The target is a beta family protein from Gammaproteobacteria, or possibly one domain of it.

Target sequence: MSQHQYYPQLKWKPAEYESLMLLDQTTLSGFTPIITIPDIDWDYENECYKKSLSSYLSDFGINLAASWKANRPVLLDVKYLDKHGSSRHHPLDMCIQDARVNGKEIIPVVSPAYSQTIYMLFNAT

Starting minibinder: MNLADLQKKIKFDFGFDDDDDDDDDDEKRELFKKIAKEAQKELRKNGFGSEDVVRFVLFIGRLLFR

Folding the sequences together gives this model.
Amino acid sequence: MSQHQYYPQLKWKPAEYESLMLLDQTTLSGFTPIITIPDIDWDYENECYKKSLSSYLSDFGINLAASWKANRPVLLDVKYLDKHGSSRHHPLDMCIQDARVNGKEIIPVVSPAYSQTIYMLFNAT
Amino acid sequence: MNLADLQKKIKFDFGFDDDDDDDDDDEKRELFKKIAKEAQKELRKNGFGSEDVVRFVLFIGRLLFR
């Protein structure tokens, strides 16, 4: 049965994607993660961010494909990265494209109101 | 035994501490694989569902890759 009511919020960090990688298919059938990508670290000595947006996200799709082995989409929240985007380089679009190249689908979580609506829709079932 | 009691027992039995460093990452990854495999088997055997399995495996991962 693929029906589930568990939507853990996971920061996209090694502990979390290493954990996802080890779950068997029975366990995977019981949840869908809400992945939140943390902000890029700030370099206080040089007064800049430690990485460019493209460098920071360069392995996202590969790591998602290696970690999330179910065929269902994941929910993705990139709200901490919006400030790093431009008209041609939106962090959400970059992640969606990279995931698709690696065979994975994403359902975006892009605003507090939108995120709340998504939560309410899933919790109502 | 609840999930919190199991987490305490695993931490004690495997001797996790606060000063792990980077030169053991391959050993940590192999240990994590073994623990996650057994945990999924044992928790499911004892009637725990996917939520409890995910919480437990995340707990172990956070201990190993802090």

Every structure here, and every gain or loss in binding, is a computational estimate rather than a measurement.

Does mutating the binder's Arg44 to Lys, Arg55 to Tyr and Phe65 to Met hurt binding? Yes, predicted binding is far weaker. Arg44, in the binder's second helix, originally forms a salt bridge with the target's Asp24, lies against Thr26 and hydrogen-bonds to Thr27. In the third helix, Arg55 grazes the target's Tyr6, and Phe65 rests on Ala15 and Glu18. The variant has no reliable docked structure, so the cause is unclear, and the starting sequence remains the working design.

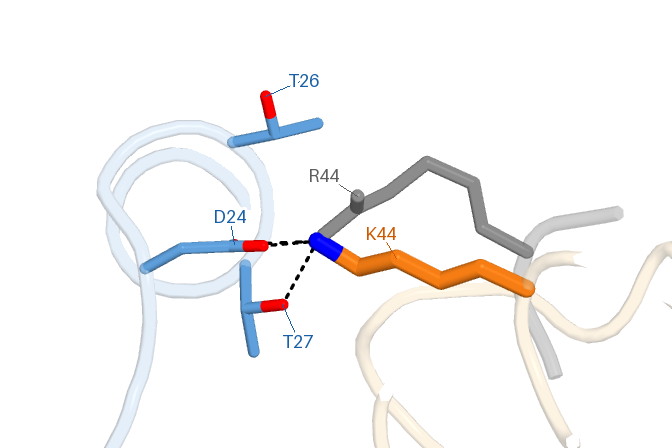
Arg44 to Lys near the target's Asp24, Thr26 and Thr27, with the old side chain gray, the new one orange and target residues blue. Only one of the repeated predictions is pictured each time, with dashes for its possible hydrogen bonds; a bond that most other predictions lack is treated as absent in the text.

What do Arg44 to Val and Leu58 to Ala do to binding? It becomes much weaker in the prediction, which finds no convincing placement for the binder. Valine cannot supply arginine's charge or hydrogen bonds. Alanine is probably too short to fill the space that Leu58, in the third helix, occupies against the target's Leu10, Glu16 and Ser19.

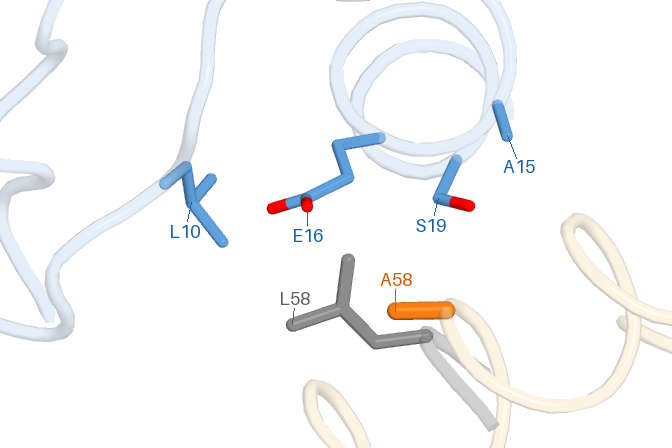
Leu58 to Ala beside the target's Leu10, Ala15, Glu16 and Ser19.

Do Arg44 to Leu and Glu51 to Asp impair binding? Yes, severely, according to the model. Asp51 still touches the target's Tyr6, as the glutamate did, but Leu44 only brushes Asp24, Thr26 and Thr27. The lost salt bridge and hydrogen bond are the likelier cause, since a hydrocarbon side chain has little to offer this polar patch.

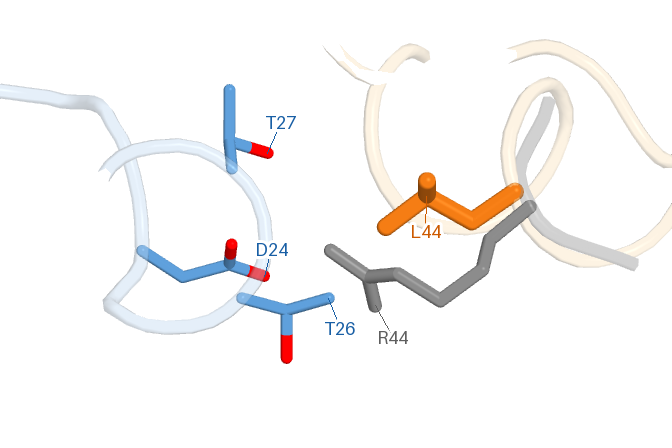
Arg44 to Leu beside the target's Asp24, Thr26 and Thr27.

If Gln40 to Glu, Val54 to Ile and Phe65 to Leu went into the binder, would the complex be more or less stable? Much less stable, the prediction says. Gln40, in the second helix, hydrogen-bonds to the target's Thr27 and the backbone of Leu22 and Asp24. Glutamate loses the Leu22 bond, having no side-chain hydrogen to donate, and brings a negative charge close to Asp24, which plausibly repels it.

Meanwhile, Ile54 adds the target's Pro8 to valine's contacts with Tyr6 and Phe31, and Leu65 keeps Ala15 but loses Glu18. The binder's Ala36 and Val57 also slip off the target's Leu22 and Leu23, respectively.

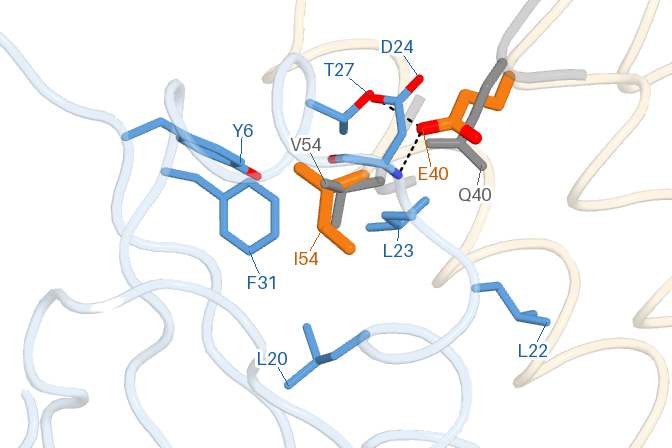
Gln40 to Glu and Val54 to Ile, with target residues including Tyr6, Leu22, Asp24, Thr27 and Phe31.

Do Phe32 to His and Ser50 to Tyr hurt binding? Yes, predicted binding drops. Phe32, in the second helix, covers the target's Glu18, Ser19 and Leu22; histidine gives up Glu18 and gains a hydrogen bond to Ser19. In the third helix, Tyr50 stays against the target's Thr27 and Gly30 and reaches Tyr6, but loses serine's bond to the Thr27 backbone. The binder's Gln40 loses its Thr27 bond too. The new contacts apparently do not repay these losses.

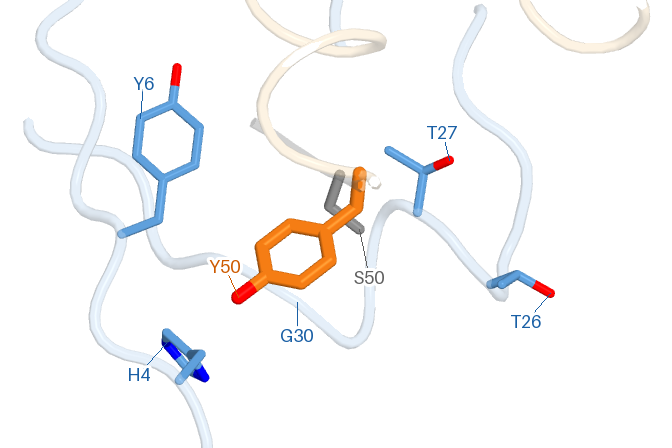
Ser50 to Tyr among the target's His4, Tyr6, Thr26, Thr27 and Gly30.

What is the consequence of Glu51 to Tyr, Val54 to Gln and Arg62 to Asn? Binding is expected to weaken. Tyr51 keeps the contact with the target's Tyr6, while Gln54 hydrogen-bonds to that residue and newly reaches Pro8 and Leu23. However, Arg62 in the third helix had a salt bridge with the target's Glu16, which the short, neutral asparagine hardly reaches. That loss may matter, as may placing a polar glutamine among hydrophobic neighbours.

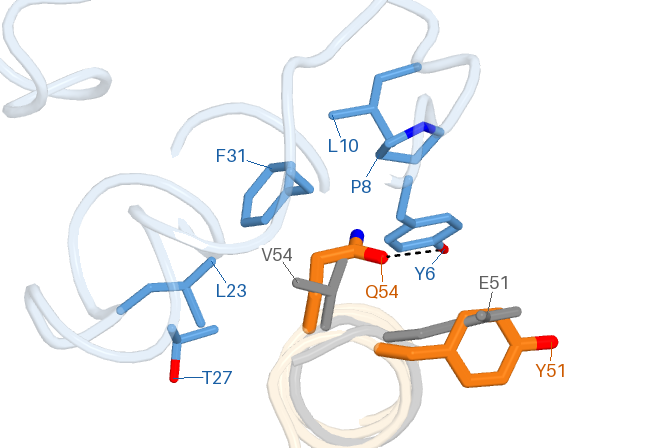
Val54 to Gln and Glu51 to Tyr, with target residues including Tyr6, Pro8, Leu23 and Phe31.

Do Asp52 to Pro and Arg66 to Asp impair binding? No, they improve predicted binding, and this variant becomes the working design. Arg66, at the binder's tail, had no lasting contact with the target, whereas aspartate forms a salt bridge with its Lys13. Reversing the charge next to a lysine is a plausible source of the gain. Position 52 makes no steady contact before or after, though proline could help by shaping the start of the third helix.

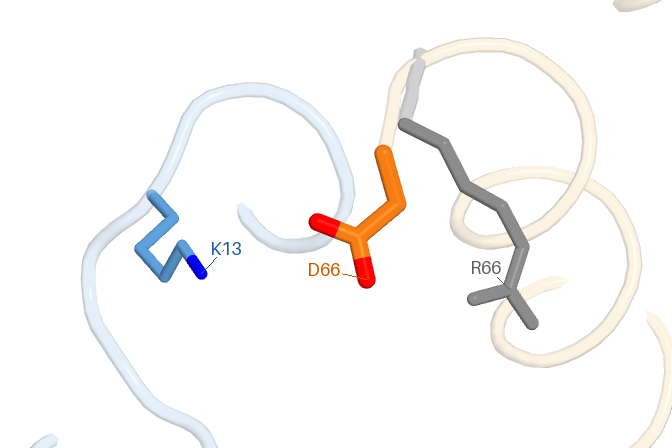
Arg66 to Asp beside the target's Lys13.

Would Phe32 to Asn, Arg44 to Lys and Glu51 to Ala make the complex more or less stable? Far less stable in the model, with no trustworthy binding arrangement. The mutations remove the ring lying on the target's Ser19 and Leu22, alter the partner of Asp24 and Thr27, and trim the side chain touching Tyr6. Their separate costs cannot be told apart.

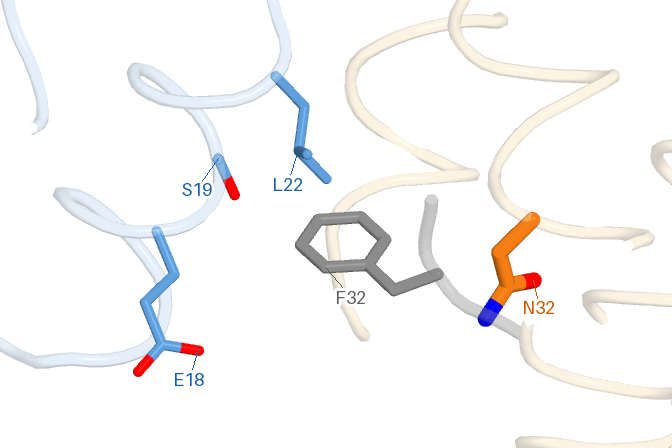
Phe32 to Asn near the target's Glu18, Ser19 and Leu22, with the variant overlaid on the working design's pose.

Do Ala36 to Glu and Val53 to Tyr hurt binding? Yes, the predicted loss is large, and the binder cannot be placed with confidence. Ala36, in the second helix, sits against the target's Leu22, and Val53, in the third, against Thr27. Both are small, so crowding is a reasonable guess, and glutamate would also press a charge against a hydrophobic leucine.

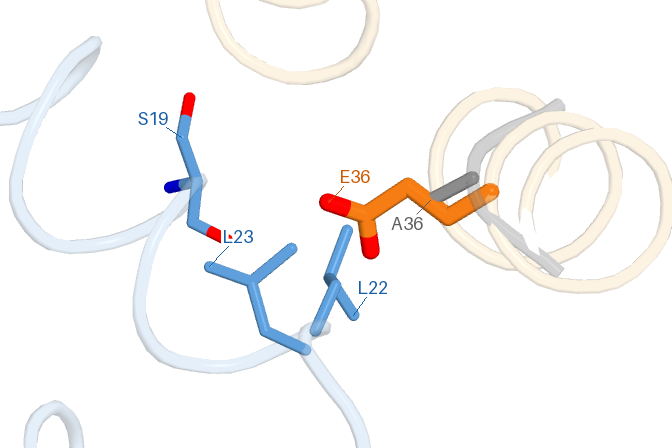
Ala36 to Glu near the target's Ser19, Leu22 and Leu23, with the variant overlaid on the working design's pose.

What happens to binding with Phe32 to Met and Lys33 to His? The model has it weakening. His33 touches the target's Leu22, as lysine did. Met32 also holds Leu22 but loses Ser19, suggesting that a flexible chain covers this target helix less well than a flat ring.

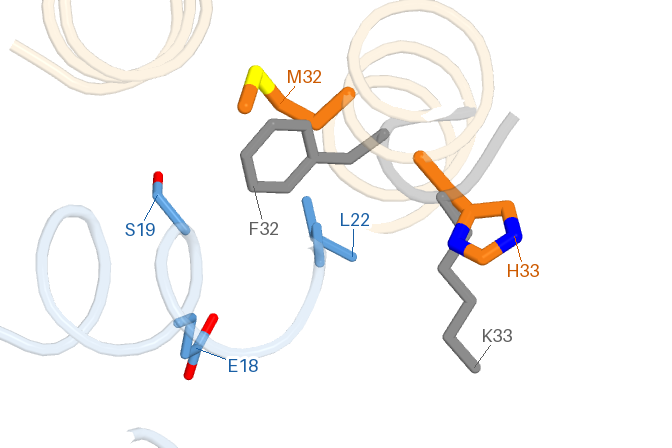
Phe32 to Met and Lys33 to His beside the target's Glu18, Ser19 and Leu22.

Do Arg55 to Leu and Arg62 to Lys impair binding? Yes, predicted binding falls sharply, and no dependable complex emerges. In the working design, Arg55 leans on the target's Tyr6 and Arg62 pairs with Glu16. Lysine keeps the charge but lacks arginine's reach and broad hydrogen-bonding head. That might matter, though the leucine could equally be responsible.

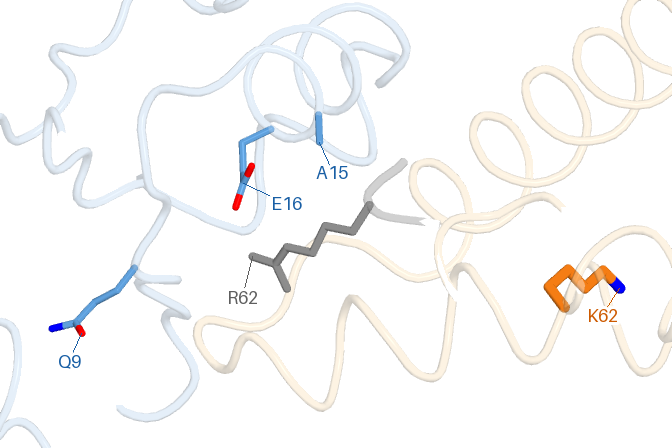
Arg62 to Lys near the target's Gln9, Ala15 and Glu16, with the variant overlaid on the working design's pose.

With Gln40 to Phe and Arg44 to Leu, would the complex be more or less stable? It is predicted to be much less stable, and its geometry is left uncertain. Neither new side chain can hydrogen-bond, so the pair presumably dismantles the polar network with the target's Asp24, Thr27 and Leu22 backbone.

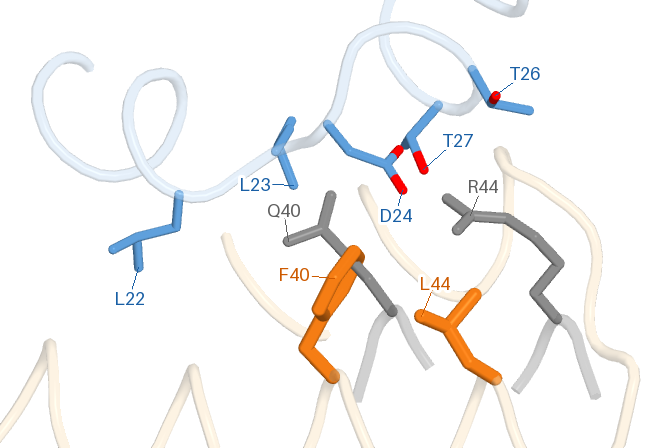
Gln40 to Phe and Arg44 to Leu, with the target's Leu22, Leu23, Asp24, Thr26 and Thr27.

Do Phe32 to Met and Lys33 to Ala hurt binding? Yes, computed binding declines. Met32 again loses the target's Ser19, and Ala33 scarcely reaches Leu22. Both methionine variants fall behind whether or not position 33 keeps its contact, which points to the missing ring without proving it.

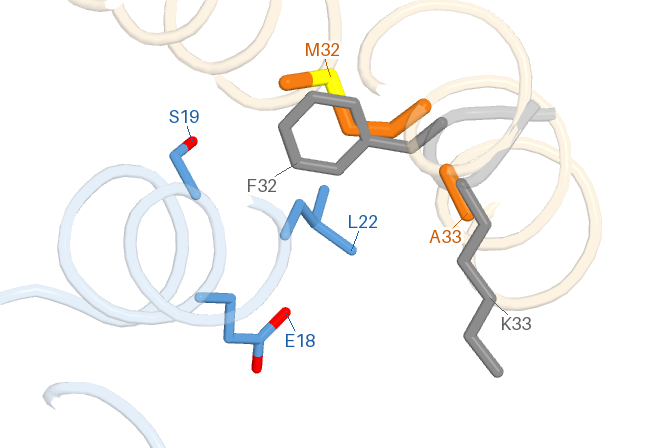
Phe32 to Met and Lys33 to Ala beside the target's Glu18, Ser19 and Leu22.

What effect do Phe32 to Trp and Leu58 to Ala have on binding? It becomes far weaker in the prediction. Trp32 retains the target's Ser19 and Leu22 and extends to Glu18. Ala58, however, loses leucine's hold on the target's Leu10, Glu16 and Ser19, and the nearby bridge from the binder's Arg62 to Glu16 disappears. The gap at position 58 looks the likelier cause, although tryptophan's bulk could contribute.

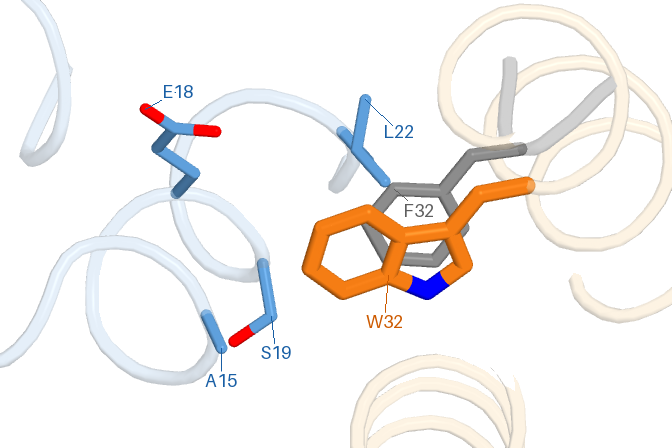
Phe32 to Trp beside the target's Ala15, Glu18, Ser19 and Leu22.

Do Ser50 to Ala and Val53 to Ile impair binding? No, predicted binding improves, and both join the working design. Ala50 gives up the hydrogen bond to the target's Thr27 backbone but stays against Thr27 and Gly30, so that bond seems dispensable. Ile53 touches Thr27 as valine did. With no new partners to explain the gain, a snugger fit or alanine's preference for helices is only a possibility.

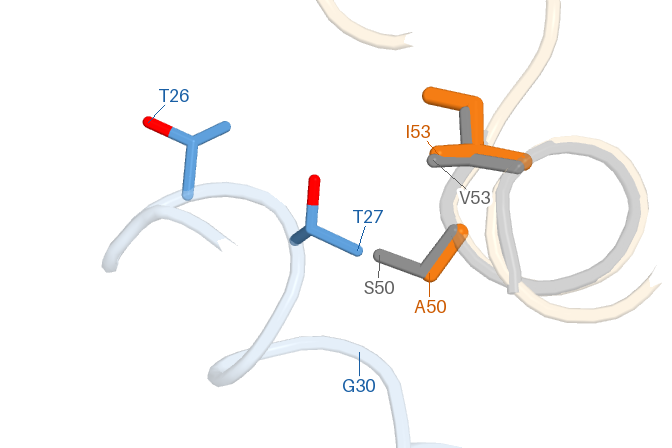
Ser50 to Ala and Val53 to Ile beside the target's Thr26, Thr27 and Gly30.

Would Arg44 to Tyr and Glu51 to Asp leave the complex more or less stable? Much less stable, by the model's estimate. Tyr44 lies against the target's Thr26 and Thr27 and hydrogen-bonds to Thr27's side chain and backbone, but the Asp24 salt bridge is gone and the binder shifts position. Asp51 still meets the target's Tyr6. Hydrogen bonds alone seem a poor substitute for arginine, though the aspartate's share is unknown.

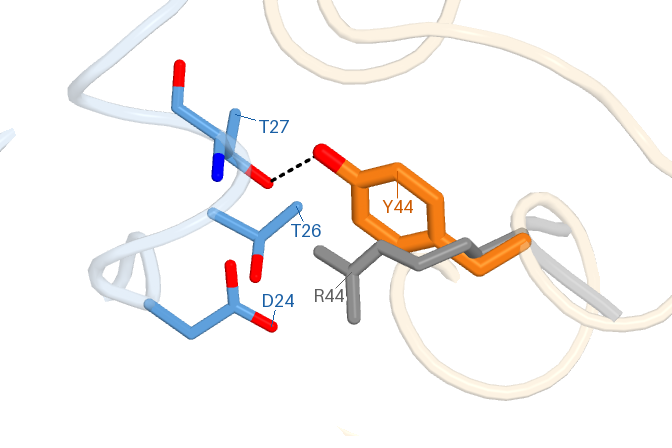
Arg44 to Tyr beside the target's Asp24, Thr26 and Thr27.

Do Phe32 to Asn and Arg44 to Lys hurt binding? Yes, predicted binding suffers badly. Lys44 keeps the salt bridge with the target's Asp24 but loses the bond to Thr27. Asn32 retains only Leu22, and the binder's Val57 and Leu58 also come away from the target's Ser19. Charge alone may be insufficient at position 44, but the lost ring could account for much of the drop.

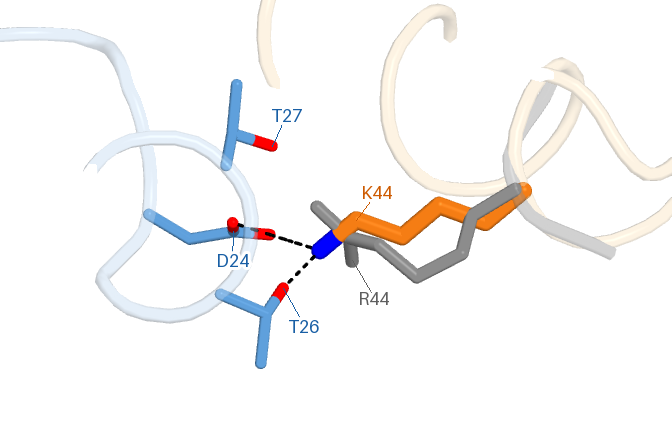
Arg44 to Lys beside the target's Asp24, Thr26 and Thr27.

What do Asp20 to Thr, Leu63 to Lys and Phe65 to Leu do to binding? It is predicted to strengthen, and all three are kept. The binder's Thr20, in a loop, and Lys63, in the third helix, stay clear of the target like their predecessors. Leu65 touches the target's Ala15 and Glu18, where phenylalanine in the working design reached only Ala15.

Nearby, the binder's Arg62 settles against the target's Glu16, and the bridge from Asp66 to Lys13, which had lapsed, returns, while Phe32 loses Glu18. The binder's tail may simply sit better. Leu65 also appeared in a much weaker variant, so it cannot be credited alone.

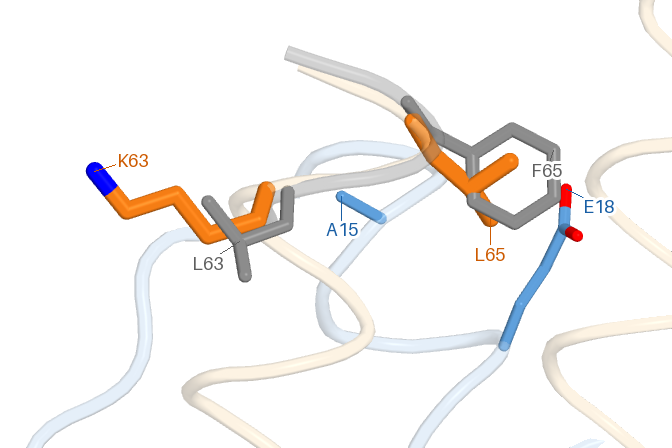
Phe65 to Leu and Leu63 to Lys, with the target's Ala15 and Glu18.

This last variant is the best overall, with a confidently modelled interface and predicted binding far better than at the start. It carries Asp20 to Thr, Ser50 to Ala, Asp52 to Pro, Val53 to Ile, Leu63 to Lys, Phe65 to Leu and Arg66 to Asp.

Final sequence: MNLADLQKKIKFDFGFDDDTDDDDDDEKRELFKKIAKEAQKELRKNGFGAEPIVRFVLFIGRKLLD

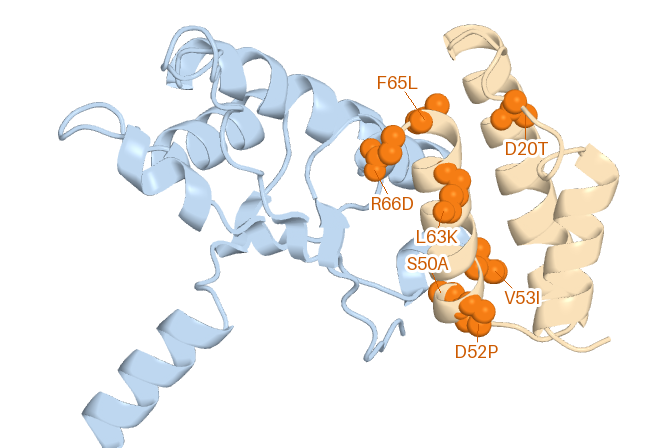
The final complex, with the target pale blue, the binder pale orange and side chains that differ from the start as orange spheres.

For this target, the predictions favor a hydrophobic centre flanked by matched polar groups, bearing in mind that no mutation was tested alone. On the binder's second helix, they favor phenylalanine at 32 and a small residue at 36 against the target's Leu22, a neutral glutamine at 40 for the backbone and Thr27, and arginine at 44 to engage both Asp24 and Thr27. Every variant replacing Arg44 fares far worse. Arg29, never varied, pairs with the target's Glu18.

On the third helix, they favor compact nonpolar side chains: Ala50 and Ile53 against the target's Thr27, Val54 against Tyr6 and Phe31, Val57 against Ser19 and Leu23, Leu58 against Leu10, and Leu65 against Ala15. Arginine at 62 and aspartate at 66 complement the target's Glu16 and Lys13.

The changes to avoid, judging by these predictions, are a negative charge near the target's Asp24, hydrophobic replacements at binder positions 40 and 44, bulky residues at 36, 50 or 53, and shrinking Leu58 or Phe32.